# Mutating a minibinder against a head decoration protein

The binder covered a surface of the head decoration protein assembled from strands, loops and short helical stretches, where hydrophobic side chains lay alongside tyrosines, serines and an arginine. All structures and outcomes described here were computed, and none was measured.

Target sequence: MTVLTMSPTRGDLLKYELNASYCREAVTLKAGTNYALGSVLGRITASGKYRLSPDAEVVGDEGAEVATAVLIEAVDATAGDRTGLVVARGPAIVSKAALVFDASVDDAAKTAVKHAELSSAGIVPRDTA

Starting minibinder, 63 residues: SKEEIFKILEKYKDKSPMTKLFAEFLRKILEEEDQGMEIIKENAEIFKKYSEDLIDEILKAMN

The two are predicted to dock like this:
Amino acid sequence: MTVLTMSPTRGDLLKYELNASYCREAVTLKAGTNYALGSVLGRITASGKYRLSPDAEVVGDEGAEVATAVLIEAVDATAGDRTGLVVARGPAIVSKAALVFDASVDDAAKTAVKHAELSSAGIVPRDTA
Amino acid sequence: SKEEIFKILEKYKDKSPMTKLFAEFLRKILEEEDQGMEIIKENAEIFKKYSEDLIDEILKAMN
């Protein structure tokens, strides 16, 4: 019997993917955040950097409000930009329970929008397992 | 039936490297998930991006 008492692992988050070479990408994470494994990210159009995908457009970070990737390792970018490994392409299935959202995504309707955006990118969020 | 779908997946393994990988992705879901057919059906429109013909054939076999 195995008891999980810690934060989600990559296997808890990423259930299925086409293969790692196709689905995964190393990206630049915008400084200022300690990104948890499972962070739902969007790409900033002007810089190509990724940040937690906010509920709505943020001046200066335009584009990030569309969720397009999920972080599969924890990365502390508080003090500066950092490289992080993400699932950026589908087909992939991730656990809904393991996803981590920007503070602005603070109700079920906003969360459902992020799920739909990830699904449109081929990264399908799924309850359980 | 799952048996019909596995036959379909086998037929598609030689079409292209991408289609082979996608068939393996679907096979793994069908083998490991009790709800595997429902997962594919519910996400069929998204999954058609990776092979429309394969998904169309699978959906026909589910009916």
């Amino acid at each position: 019997m195995t008891v999980l008492t810690m934060s989600p692992t990559r296997g808890d988050l990423l259930k299925y993917e086409l293969n790692a070479s196709y689905c995964r990408e190393a990206v630049t994470l915008k400084a200022g955040t300690n990104y948890a494994l499972g962070s739902v990210l969007g790409r900033i159009t002007a810089s190509g950097k990724y940040r937690l995908s906010p509920d709505a457009e943020v001046v200066g970070d335009e584009g990030a409000e569309v969720a397009t990737a999920v972080l599969i390792e924890a990365v502390d970018a508080t003090a500066g930009d950092r490289t992080g490994l993400v699932v950026a392409r589908g087909p992939a299935i991730v656990s809904k329970a393991a996803l981590v959202f920007d503070a602005s995504v603070d109700d079920a309707a906003k969360t459902a929008v992020k799920h739909a955006e990830l699904s449109s990118a081929g990264i399908v969020p799924r309850d359980t397992a | 039936s799952k048996e019909e779908i596995f036959k379909i997946l086998e037929k598609y393994k030689d079409k292209s490297p991408m289609t082979k990988l996608f068939a393996e992705f679907l096979r793994k879901i069908l083998e490991e998930e009790d709800q595997g057919m429902e997962i594919i059906k519910e996400n069929a429109e998204i999954f058609k991006k990776y092979s429309e013909d394969l998904i169309d054939e699978i959906l026909k076999a589910m009916n």

The binder's second helix lay over target Y16, L18, Y22 and the stretch from P91 to I93. Its third helix also reached target P91, along with G90, S119, S120, V124 and R126. Each step mutated the best design so far, called the template.

## Step 1: Q35Y and I39E

The binder carrying Q35Y and I39E was predicted to bind far worse than the starting design. Loop residue Q35 had grazed target R126, while I39 in the third helix had rested against it. Glutamate might have paired with that arginine, but no reliable pose emerged, and both mutations were dropped.

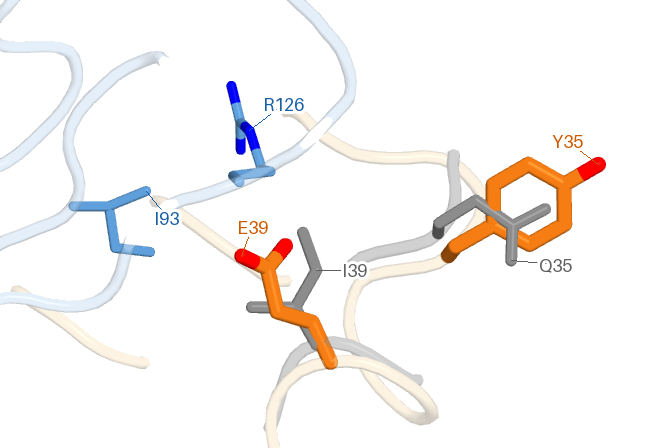
Binder I39E and Q35Y near target I93 and R126, with old side chains gray, new ones orange and target residues blue. Dashes in these pictures mark polar contacts in a single prediction; the text goes by what most predictions agree on, which may be fewer bonds.

## Step 2: F25Q and I39W

Bearing F25Q and I39W, the binder had much weaker predicted binding and could not be placed with confidence. Its F25 had spanned target Y16, E17, L18, P91, A92 and I93. Glutamine probably covered that largely nonpolar patch poorly, though a bulky tryptophan beside target R126 may also have contributed.

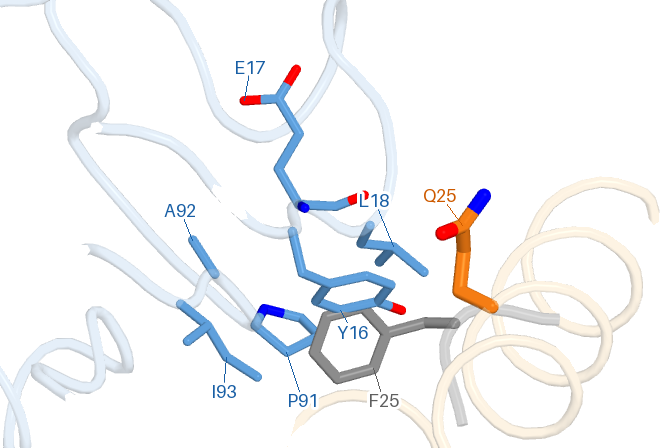
Binder F25Q with target Y16, E17, L18, P91, A92 and I93.

## Step 3: E33Q and N43V

Modeled together, E33Q and N43V appeared to enhance binding. In the binder's loop, Q33 kept the hydrogen bond to target Y16 but gave up the salt bridge to target R126, which binder E42 now formed. V43 lay against target V124 as asparagine had, plausibly a better nonpolar match, and binder I46 joined it there. Neither mutation could be credited alone, and both entered the template.

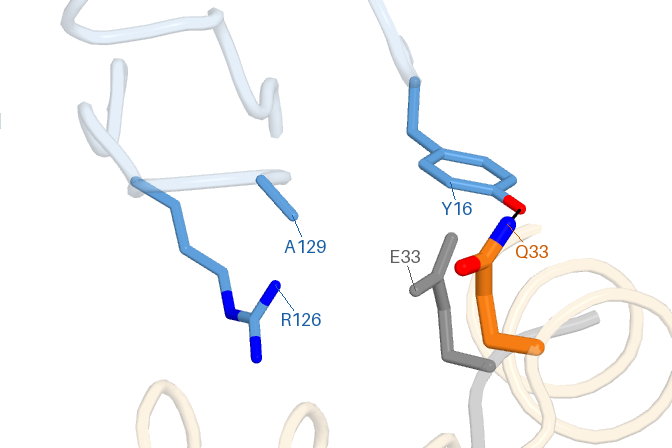
Binder E33Q with target Y16, R126 and A129.

## Step 4: L21Q and I39L

With L21Q and I39L, the binder underperformed the template in predicted binding. Q21 stayed against target L18 and added a hydrogen bond to target N19, while L39 touched target I93 as well as R126. Binder E42, however, no longer packed against that arginine. The added contacts brought no net benefit, and the template stood.

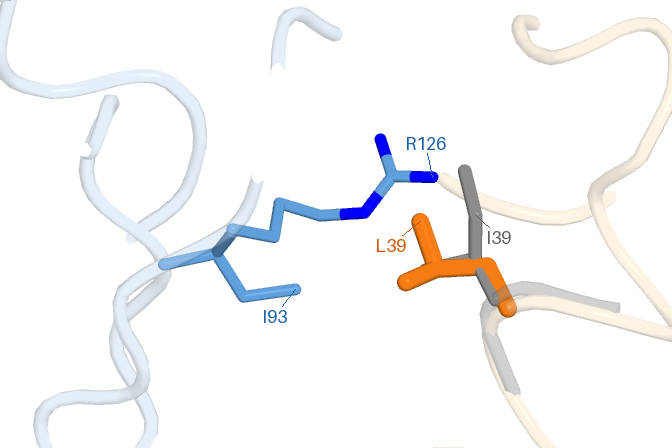
Binder I39L with target I93 and R126.

## Step 5: I39F and K49I

The I39F and K49I variant was expected to bind far less strongly and had no dependable pose. Binder K49 had donated a hydrogen bond to the backbone of target S120, which isoleucine's side chain cannot do. Phenylalanine may also have been a poor fit against target R126.

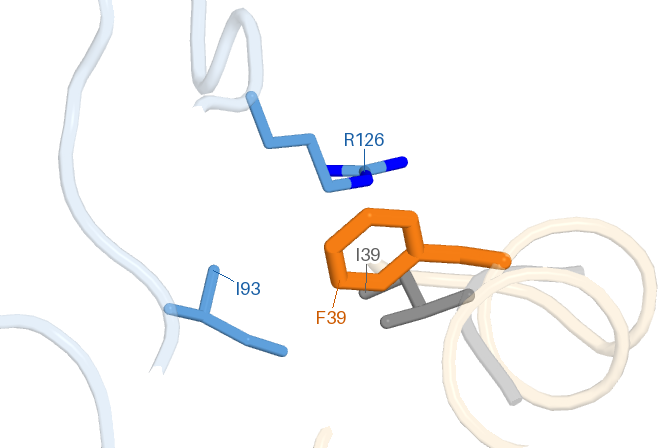
Binder I39F, laid onto the template's pose, with target I93 and R126.

## Step 6: V43A and Y50L

V43A with Y50L appeared to impair binding severely in the model. Binder A43 still touched target V124, with less bulk to offer. In the template, Y50 had lain on target G90 and P91 and hydrogen-bonded to the G90 backbone. L50 touched target L18 and P91 instead, and the missing bond may explain part of the loss.

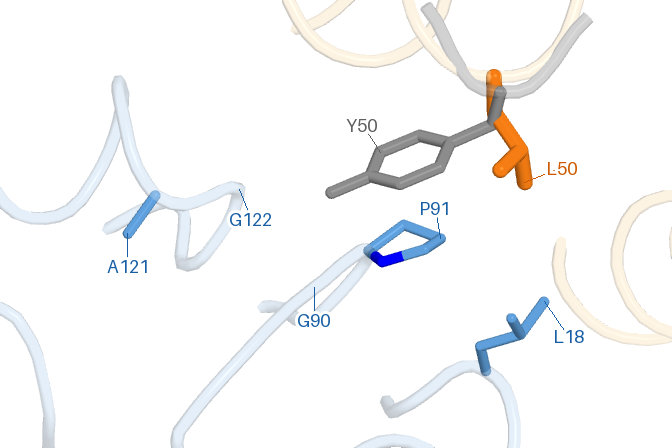
Binder Y50L with target L18, G90, P91, A121 and G122.

## Step 7: E42I and F47W

The design carrying E42I and F47W fell far below the template in predicted binding, and its placement was uncertain. Isoleucine removed the binder's charged partner for target R126. Binder F47 had nestled among target P91, I93, G122 and V124, a space that may have been too tight for tryptophan.

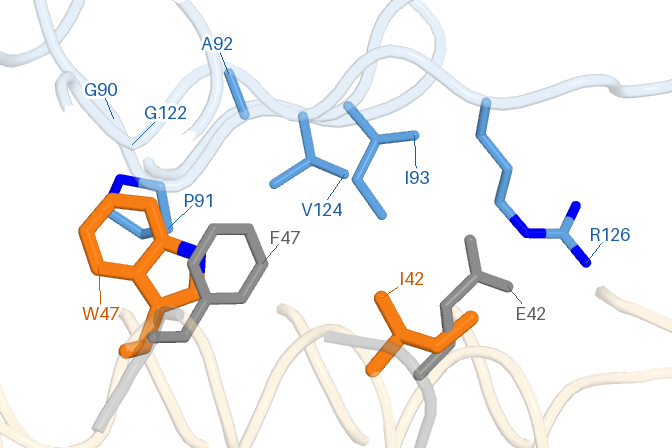
Binder F47W and E42I, laid onto the template's pose, with target P91, I93, G122, V124 and R126.

## Step 8: M18V and I46H

Bearing M18V and I46H, the binder was computed to bind much more weakly. Its M18, in the second helix, had reached target L18 and Y22, whereas the shorter valine made no lasting contact. H46 kept isoleucine's contacts with target S119 and V124, though with a more polar side chain. The template stayed unchanged.

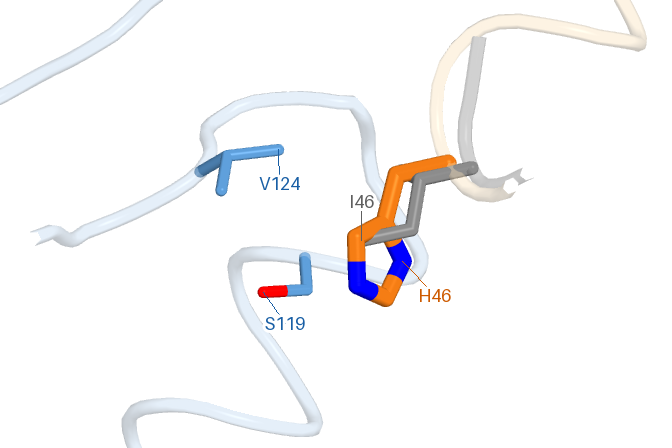
Binder I46H with target S119 and V124.

## Step 9: M18F and E42D

The combination of M18F and E42D improved predicted binding. Binder F18 met target L18 and Y22 as methionine had, perhaps more snugly with its rigid aromatic ring. The shorter D42 preserved the salt bridge to target R126 without packing against it, and binder F25 lost touch with target I93. The contacts alone did not explain the gain. Both mutations were carried into the template.

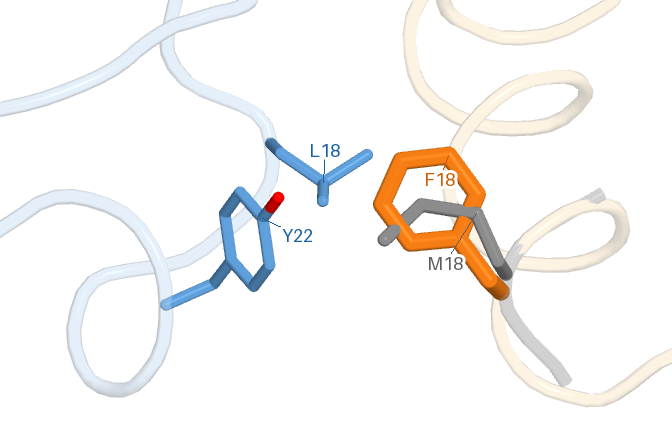
Binder M18F with target L18 and Y22.

## Step 10: F18M and Y50Q

The binder with F18M and Y50Q trailed the template badly in predicted binding and yielded no trustworthy pose. Methionine at binder position 18 had supported a pose earlier, so suspicion fell mainly on Y50Q. Glutamine can form hydrogen bonds but has no ring to lay over target G90 and P91.

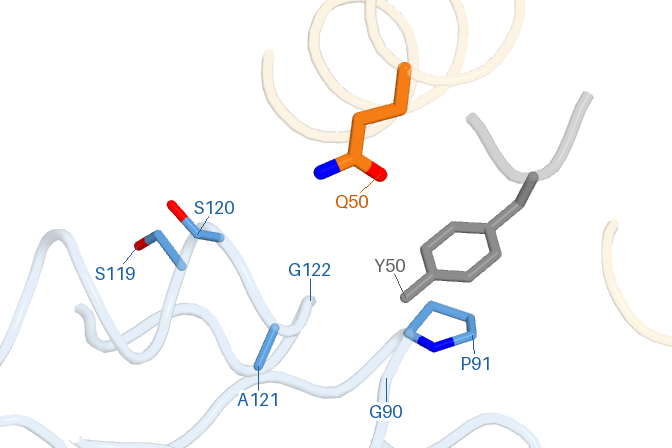
Binder Y50Q, laid onto the template's pose, with target G90, P91 and S119 to G122.

## Step 11: F25M and Y50R

With F25M and Y50R, expected binding was far weaker, and the complex could not be modeled confidently. Both binder rings had touched target P91, and F25 had also covered target Y16 to L18. Flexible methionine and charged arginine probably could not reproduce those flat packing surfaces.

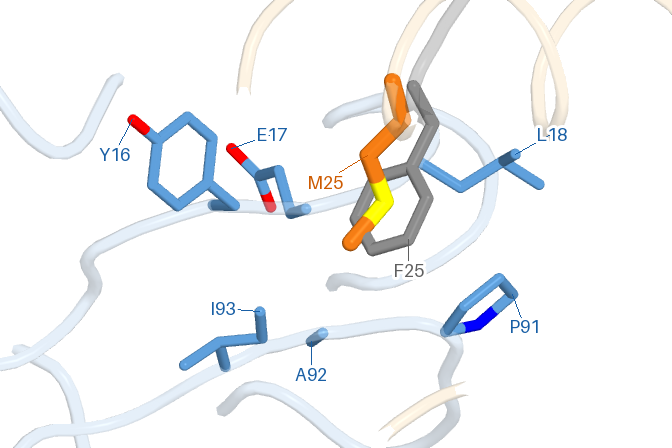
Binder F25M with target Y16, E17, L18, P91, A92 and I93.

## Step 12: I29V and E32M

Modeling I29V and E32M suggested a large loss of binding. Both new side chains, in the second helix, touched target Y16, but methionine could not keep E32's hydrogen bond to it. Binder Q33 also lost its bond and packing there, so the tyrosine was left without those polar partners, a likely cost.

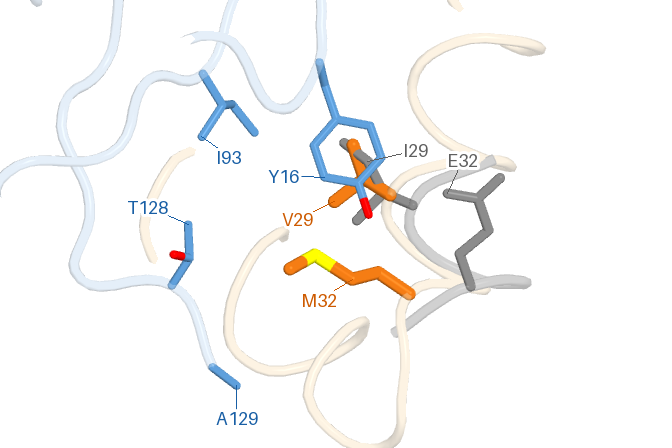
Binder I29V and E32M with target Y16, I93, T128 and A129.

## Step 13: F18D and D42K

The variant carrying F18D and D42K fared far worse than the template in predicted binding, with no convincing pose. Aspartate put a charge where the binder's ring had met target L18 and Y22. Lysine replaced the acidic partner of target R126 with a like charge. Either could have disrupted the interface.

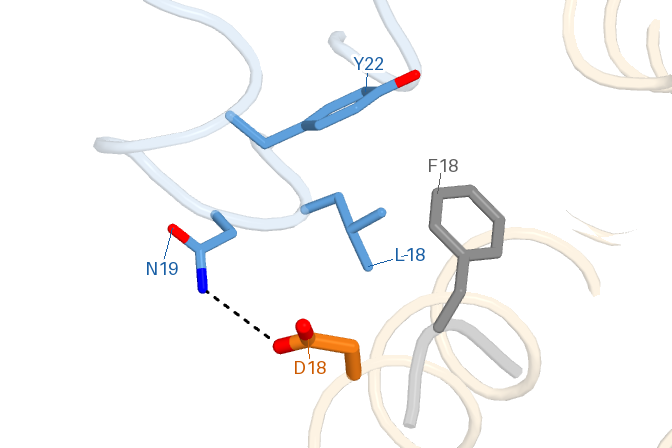
Binder F18D with target L18, N19 and Y22.

## Step 14: V43L and F47Y

Bearing V43L and F47Y, the binder was predicted to bind much less strongly, and its position was unresolved. Binder V43 and F47 had both pressed against target V124. Enlarging them together may have crowded the site, and tyrosine's hydroxyl may have lacked a partner there.

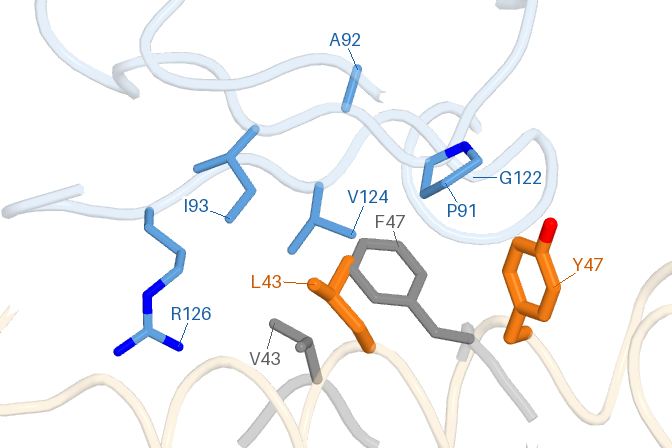
Binder F47Y and V43L with target P91, A92, I93, G122, V124 and R126.

## Step 15: F25W and E32R

F25W with E32R sharply reduced computed binding and left no credible pose. Tryptophan kept an aromatic ring at binder position 25 but may have been too large between target L18 and P91. Arginine reversed the charge of the binder residue that had hydrogen-bonded to target Y16.

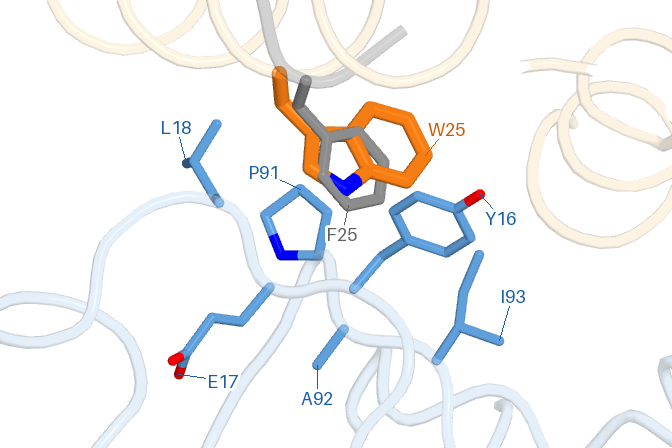
Binder F25W with target Y16, E17, L18, P91, A92 and I93.

## Step 16: E32F and F47L

The binder carrying E32F and F47L was far behind the template in expected binding. F32 leaned on target Y16 without glutamate's hydrogen bond. L47 only brushed target P91, giving up the ring's contacts with target I93, G122 and V124. Leucine seemed too small to fill that space.

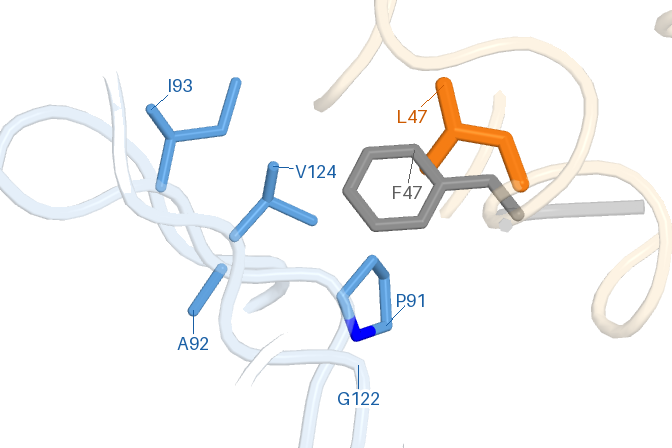
Binder F47L with target P91, A92, I93, G122 and V124.

## Step 17: F18Y and K49H

With F18Y and K49H, predicted binding was much weaker. Binder Y18 retained target L18 but lost target Y22, perhaps shifted by its added hydroxyl. H49, shorter than lysine, lost the bond to the backbone of target S120 and made no persistent contact. Neither mutation was kept.

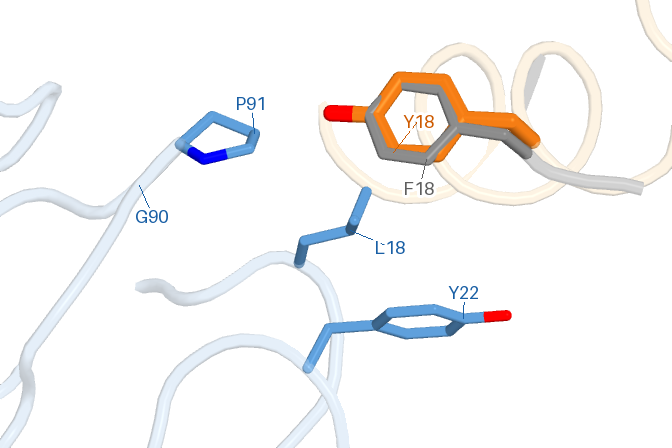
Binder F18Y with target L18, Y22, G90 and P91.

## The resulting design

The best design came from step 9 and carried M18F, E33Q, E42D and N43V. It had a confidently modeled interface and was predicted to bind far better than the starting design.

Final sequence: SKEEIFKILEKYKDKSPFTKLFAEFLRKILEEQDQGMEIIKDVAEIFKKYSEDLIDEILKAMN

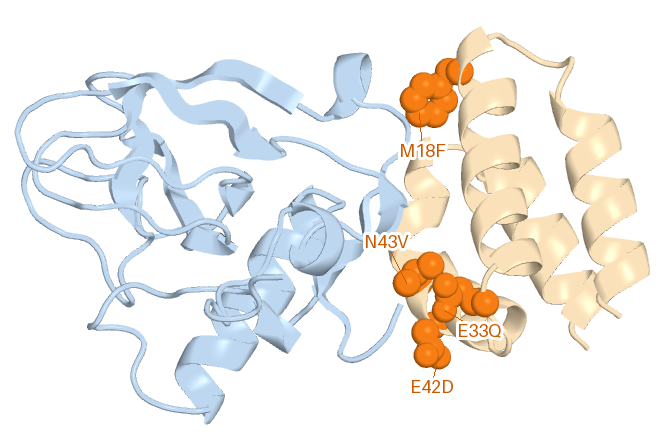
The final complex, with the target pale blue, the binder pale orange and side chains that differ from the start as orange spheres.

## What the predictions favor on this target

Because mutations came in pairs, preferences at single positions remain inferences. The predictions favored an aromatic core on the binder: F25 across target Y16 to L18 and P91, F47 among target P91, I93, G122 and V124, and Y50 over target G90 and P91. They also favored binder F18 against target L18 and Y22, with methionine workable. Compact nonpolar side chains suited the third helix, with binder I39 against target R126, and V43 and I46 against target V124.

Around that core, the favored designs offered specific polar partners: binder E32 and Q33 for target Y16, an acid at binder position 42 for target R126, and binder K49 for the backbone of target S120.

The predictions argued against resizing or replacing the rings at binder positions 25, 47 and 50, even with another aromatic where that was tried. They also disfavored short or polar residues at binder position 18, bulky or charged ones at 39, and giving up the hydrogen bonds at 32 and 49 or the negative charge at 42.